A site that mixes exposed hydrophobic side chains with charges of both signs poses a chemical problem: a binder must cover the greasy parts without stranding the charges away from water. Here the site lay on the helices and strands of an HK97 gp10 family phage protein, and the binder was a nanobody. Every structure and binding effect described was predicted by computation, not measured.

Target: MIKVEKTADTLFRGIDNMMAGAKEDYIKMSTVGGKELSGYSKEQVDGWDDKIKVKAGQKYIKIVHDTGVFAFVNIHDNAKFKKGDIFKAAGYNKPALNSARGNVLEGNYYIQWQGPLYMDSQRRLRG

Starting nanobody: EVQLVESGGGLVQPGGSLTLSCAASGFTIRYNSMAWYRQAPGKKRELVAGIGSSRSTKYMDSVKGRFTISRDNAKNSVYLQMNSLRAEDTAVYYCATAYNSDVPLSPSDYQLWGQGTLVTVSS

Folding the sequences together gives this model.
């Protein structure tokens, strides 16, 4: 996993920081023990950015990597959540609204190449 | 600090050509759709061309075969090649981006707009 430390003043930059962290995590995992990228892992890194799709609805930006939902990002403040809050998927079109897993504007959260951490993991790493 | 900046507008005779450029800064365009809109005096802003993150394209009917949209993600830029220009193409041309990898058809679905570049087609 990678800690995304940078703050951002816009969702554009915040999402860029998150997705750069995800790609960095994949490279880190694929090069454990000083291995070079080769074969499948090299192809995945070379094509990483081309597999990312985004779609903004009225409330959330959905981010898809390849065929699976990477995350949802909250567009506006509401009673429970802030603009930039990061959610895991509860379904292909449905964020898991039990808690935010970080905030792309605030930084200082952990990200994996598959997506945000589970709530218990984020709590332990912050606490 | 995030912005889109258009360039390449100017005065051209009917039948002429121009290339418009749009440079993005403060974010990467590679996940987003990019579009060119235009607005003539007294008219509503209308979609001219759009290009998705996978490079699929959309064009308004009146420009098909004359205009070509392209993107260069390495230069963080999008282009509009305009050929066989007509007086009716006279407008301010705006670059826009959306948090949607597929091209939206409504201007309200675009989150960031450039300031525009004027294209005048006149004899």
């Amino acid at each position: 996993m990678i800690k995304v430390e940078k703050t951002a003043d816009t969702l554009f930059r915040g999402i860029d920081n998150m997705m750069a962290g995800a790609k960095e995590d994949y490279i880190k995992m694929s090069t454990v023990g000083g291995k070079e990228l080769s074969g499948y892992s090299k192809e995945q890194v070379d094509g990483w950015d081309d597999k990312i799709k985004v779609k903004a609805g009225q409330k959330y930006i959905k981010i898809v990597h390849d065929t699976g939902v990477f995350a949802f990002v909250n567009i506006h403040d509401n009673a429970k959540f802030k603009k930039g809050d990061i959610f895991k998927a509860a379904g292909y079109n449905k964020p898991a609204l039990n808690s935010a897993r970080g905030n792309v504007l605030e930084g200082n959260y952990y990200i994996q190449w598959q997506g945000p951490l589970y709530m218990d993991s984020q709590r332990r790493l912050r606490g | 600090e995030v912005q889109l900046v258009e360039s390449g507008g100017g005065l051209v005779q009917p039948g002429g050509s121009l290339t418009l450029s749009c440079a993005a800064s403060g974010f990467t365009i590679r996940y987003n759709s990019m579009a060119w809109y235009r607005q003539a005096p007294g008219k509503k802003r209308e979609l001219v061309a759009g290009i998705g993150s996978s490079r699929s394209t959309k064009y308004m009917d009146s420009v098909k075969g004359r205009f070509t949209i392209s993107r260069d993600n390495a230069k963080n830029s999008v282009y509009l090649q305009m050929n066989s220009l007509r007086a009716e193409d006279t407008a301010v041309y705006y670059c826009a981006t959306a948090y949607n990898s597929d091209v939206p058809l409504s201007p309200s679905d675009y989150q960031l707009w450039g300031q525009g570049t004027l294209v005048t087609v006149s004899s």

Numbering runs sequentially along each chain, following no antibody scheme. Each step mutated the working design, the best one so far.

## Step 1: Tyr31

Tyr31→His, in CDR1, scored far below the start. Tyrosine had rested against the target's Met19, Ile52 and Val54 and hydrogen-bonded to its Asp49. The histidine variant could not be placed reliably, perhaps because a smaller, more polar ring cannot serve both roles.

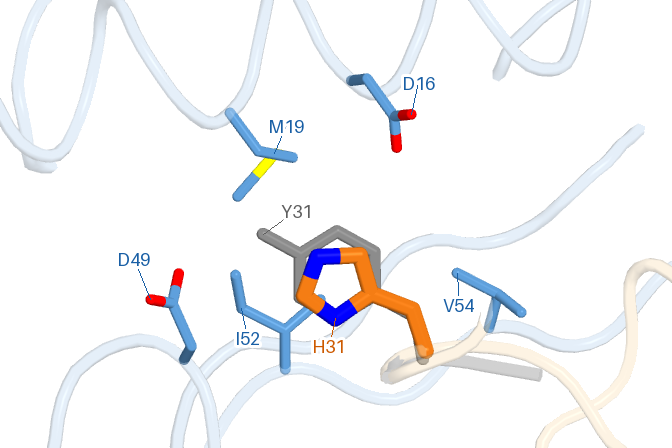
Tyr31→His, with the old side chain gray, the new one orange, and target residues including Met19, Asp49 and Ile52 blue. Throughout, dashed lines are the polar contacts of just the one model drawn; a bond that most other predictions lack is treated as absent in the text.

## Step 2: Leu112

Leu112→Arg, in CDR3, was predicted to be harmful. Leucine had lain against target Phe12, and with arginine the binding geometry became uncertain. A charged group probably made a poor cover for that ring.

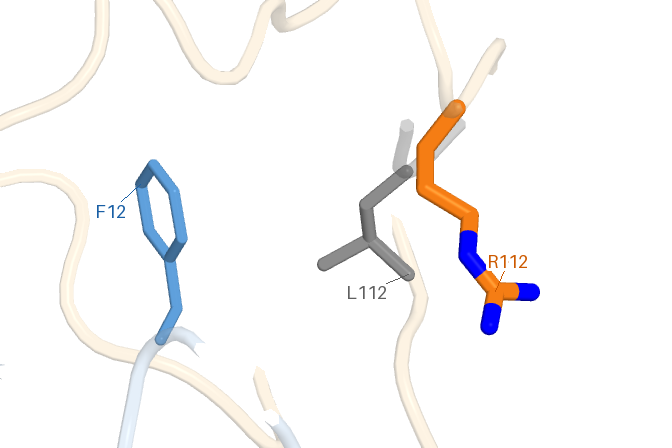
Leu112→Arg beside target Phe12.

## Step 3: Phe27 and Asn100

Phe27→His + Asn100→Trp greatly reduced predicted binding. In CDR1, Phe27 had contacted target Phe12, while Asn100 in CDR3 had only grazed the target's Val54 and Lys55. No dependable complex emerged, and either lost hydrophobic contact or added bulk could have been responsible.

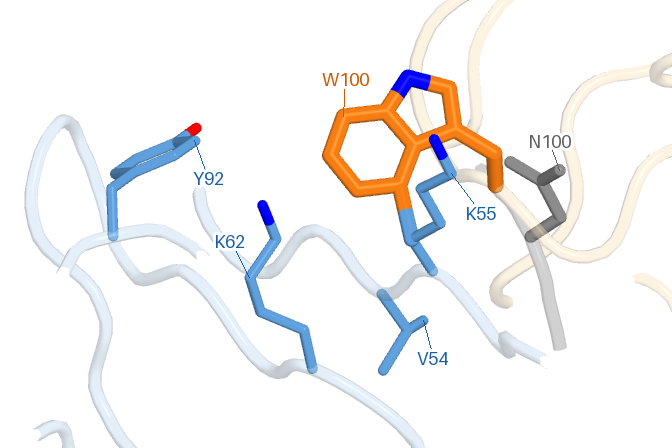
Asn100→Trp near target Val54, Lys55, Lys62 and Tyr92.

## Step 4: Ala98

Ala98→Ser, in CDR3, scored far above the start and gave the new working design. Alanine had made no consistent target contact, and serine merely brushed target Phe12, so direct contact explained little.

Elsewhere, binder Gly26 and Thr28 gained hydrogen bonds to target Arg13 and Asp16, respectively, and binder Asn32 reached Phe12. The binder's Tyr31, Ser53 and Tyr99 lost interactions with target Val54, Lys53 and Ile15. The hydroxyl may have acted by resettling the loops.

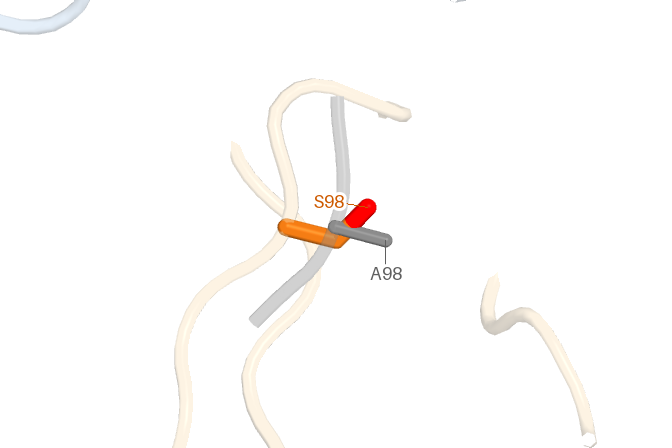
Ala98→Ser, with no target residue near enough to draw.

## Step 5: Thr28 and Asn100

Thr28→Asp + Asn100→Tyr was predicted to be very harmful. Thr28 in CDR1 had hydrogen-bonded to target Asp16, and Asn100 to the backbone of target Ala56. The variant had no trustworthy placement. Repulsion between aspartates was a plausible cause, but so was crowding by tyrosine.

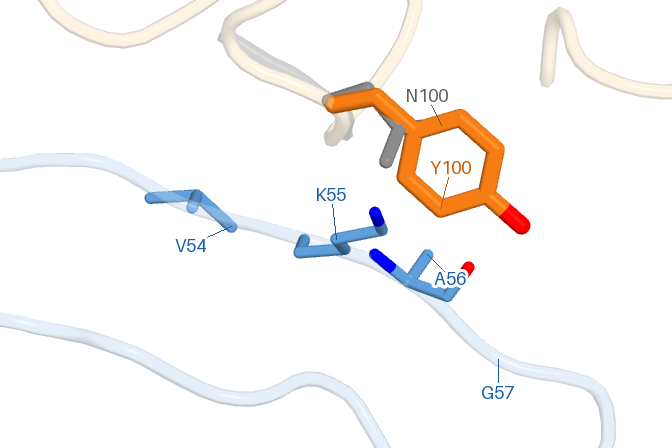
Asn100→Tyr laid onto the working design's pose, near target Val54, Lys55 and Ala56.

## Step 6: Ser54 and Val103

Ser54→Gly + Val103→Ile left predicted binding essentially unchanged and was not kept. Glycine removed a CDR2 hydrogen bond to target Lys53, while CDR3 position 103 made no lasting contact either way. Binder Asp102 also lost its salt bridge to Lys53, and Thr28 a hydrogen bond to target Asp16. These polar links apparently mattered little, perhaps because water could replace them.

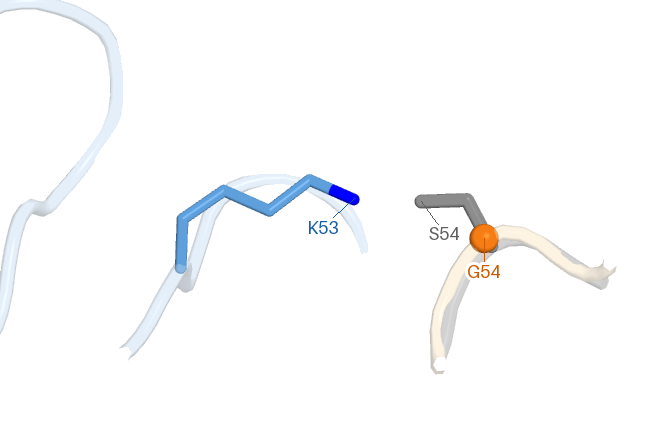
Ser54→Gly beside target Lys53.

## Step 7: Ser53

Ser53→Tyr, in CDR2, scored far below the working design. Serine had just skimmed the target's Ile52 and Lys53. With tyrosine no convincing complex formed, suggesting too little room for a ring.

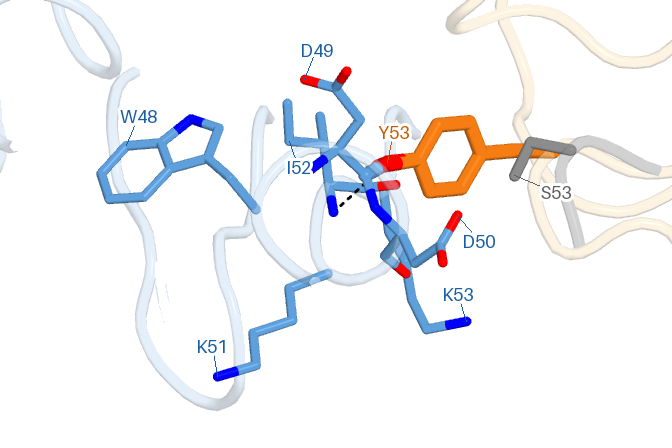
Ser53→Tyr beside the target stretch from Trp48 to Lys53.

## Step 8: Tyr31 and Ser98

With Tyr31→Phe + Ser98→Asp, predicted binding was sharply reduced. The pair removed the hydroxyl that bonded to target Asp49 and introduced a charge near target Phe12. Either could have been costly, and the modelled complex was too uncertain to show new contacts.

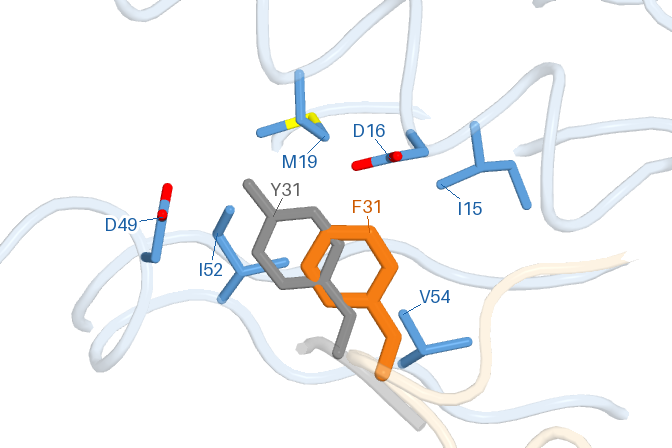
Tyr31→Phe among target Met19, Asp49, Ile52 and Val54.

## Step 9: Thr28 and Arg30

Thr28→Ser + Arg30→Lys, both in CDR1, was predicted to be helpful and was carried forward. Serine kept the backbone hydrogen bond to target Asp16 but gave up threonine's other contacts there. Lysine, like arginine, lay against target Asp49 and formed a salt bridge. The contacts did not explain the gain, and neither mutation could be credited alone.

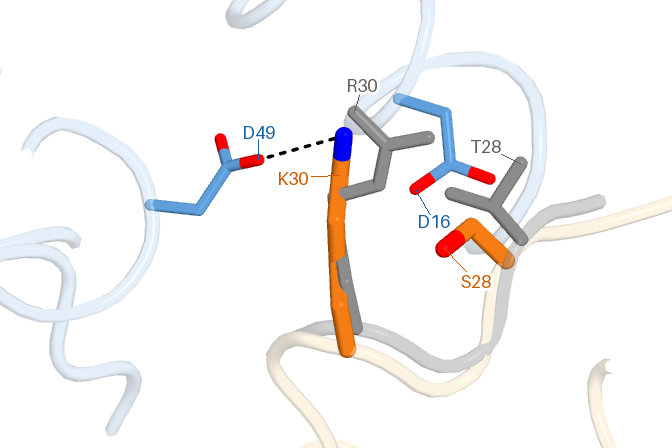
Thr28→Ser + Arg30→Lys with target Asp16 and Asp49.

## Step 10: Tyr99

Tyr99→Met, in CDR3, scored below the working design. Tyrosine had stretched from the target's helical Leu11 and Phe12 to its strand residues Ala56 and Ile61. Methionine retained only the helical pair, suggesting that the broad ring bridged this surface better.

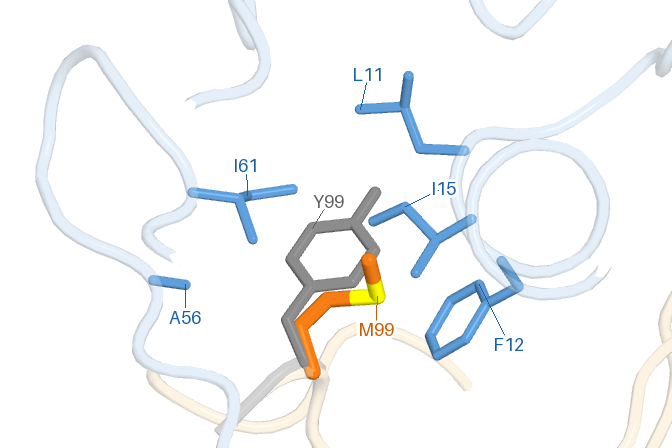
Tyr99→Met among target Leu11, Phe12, Ala56 and Ile61.

## Step 11: Phe27

Phe27→Trp improved predicted binding and joined the working design. Phenylalanine had touched only target Phe12, whereas tryptophan also lay against Arg13 and Asp16. Its larger ring system probably helped by covering more of that helix.

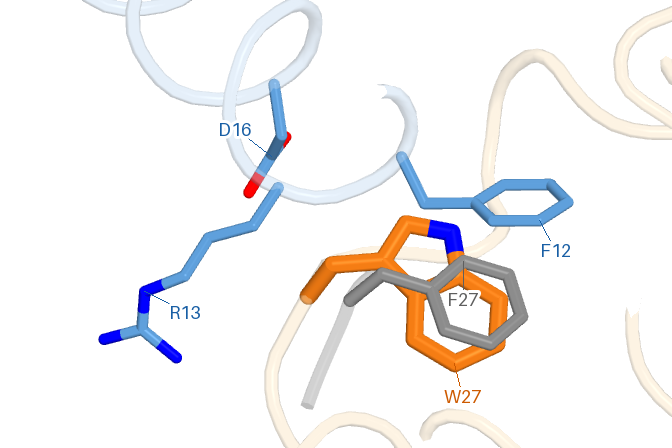
Phe27→Trp with target Phe12, Arg13 and Asp16.

## Step 12: Ser28 and Ser101

Ser28→Asn + Ser101→Asn was predicted to be harmful. Position 28 kept its backbone bond to target Asp16, and CDR3 position 101 its contacts with target Lys53 and Val54. Target Lys55 even gained a hydrogen bond to Asn101 and a salt bridge to binder Asp102, so the contacts left the decline unexplained.

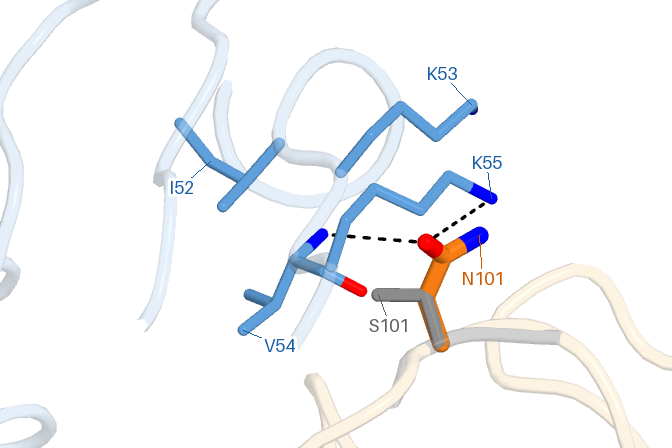
Ser101→Asn along the target strand from Ile52 to Lys55.

## Step 13: Ser98 and Tyr99

Ser98→Asn + Tyr99→Phe scored far below the working design. One mutation enlarged a residue bordering target Phe12, and the other stripped the hydroxyl from the ring bridging helix and strands. The resulting arrangement was unreliable, and their effects could not be separated.

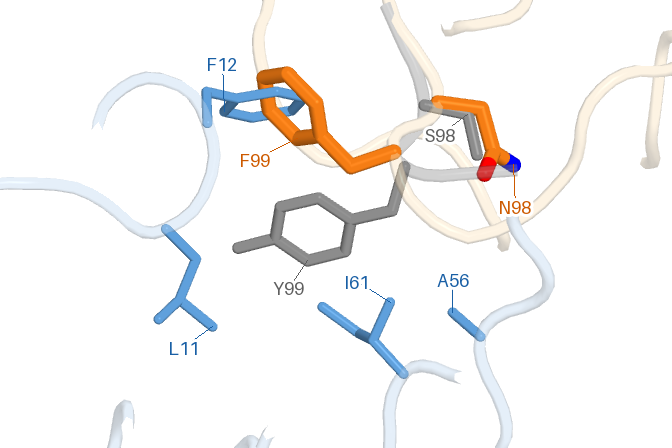
Ser98→Asn + Tyr99→Phe laid onto the working design's pose, with target Leu11, Phe12, Ala56 and Ile61.

## Step 14: Lys30

After Lys30→Glu, predicted binding was greatly reduced. Lysine had paired with target Asp49, and the glutamate variant found no well-defined position. Reversing the charge likely turned attraction into repulsion, consistent with both arginine and lysine forming the salt bridge.

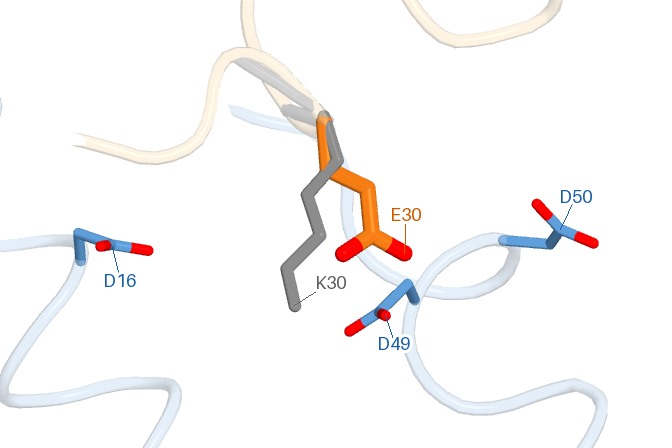
Lys30→Glu laid onto the working design's pose, with target Asp16, Asp49 and Asp50.

## Step 15: Trp27 and Ser101

Trp27→Phe + Ser101→Asp scored below the working design. Phenylalanine kept target Phe12 but lost Arg13 and Asp16. Asp101 preserved serine's contacts and, along with binder Asp102, gained a salt bridge to target Lys55. Undoing step 11 could account for the decline, which the new charge pairs apparently failed to offset.

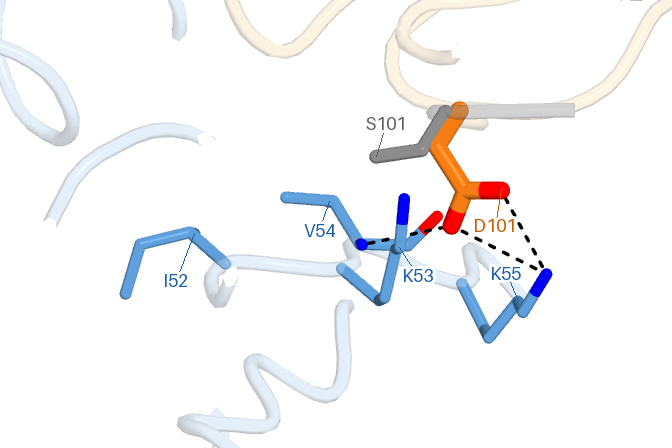
Ser101→Asp beside target Lys53, Val54 and Lys55.

## The design and its target

The best design combined Ala98→Ser + Thr28→Ser + Arg30→Lys + Phe27→Trp. It scored far above the start, with a confidently predicted interface.

Final nanobody: EVQLVESGGGLVQPGGSLTLSCAASGWSIKYNSMAWYRQAPGKKRELVAGIGSSRSTKYMDSVKGRFTISRDNAKNSVYLQMNSLRAEDTAVYYCATSYNSDVPLSPSDYQLWGQGTLVTVSS

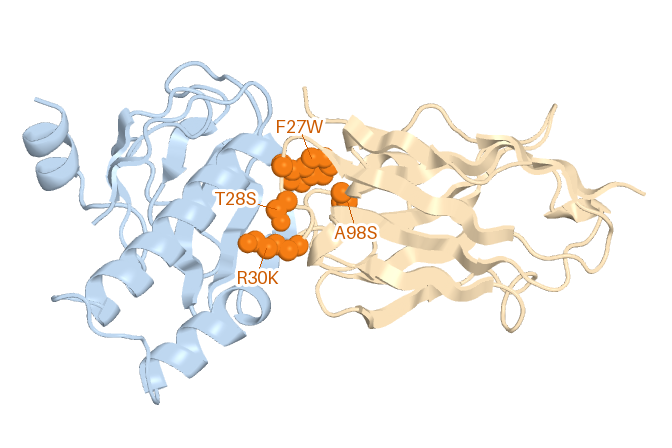
The whole final complex, with the target pale blue, the binder pale orange, and side chains differing from the start as orange spheres.

The predictions favored a binder that surrounded target Phe12 with hydrophobic side chains: tryptophan at 27, tyrosine at 99 and leucine at 112. At target Asp49 they favored a positive residue at binder position 30 and tyrosine at 31. Serine suited binder position 98, and also 28 and 101, whose backbones bonded to target Asp16 and Val54.

They disfavored a negative charge at binder position 30, histidine at 31, a bulky ring at 53, methionine at 99 and arginine at 112. Extra polar contacts with target Lys55 were no guarantee of better predicted binding.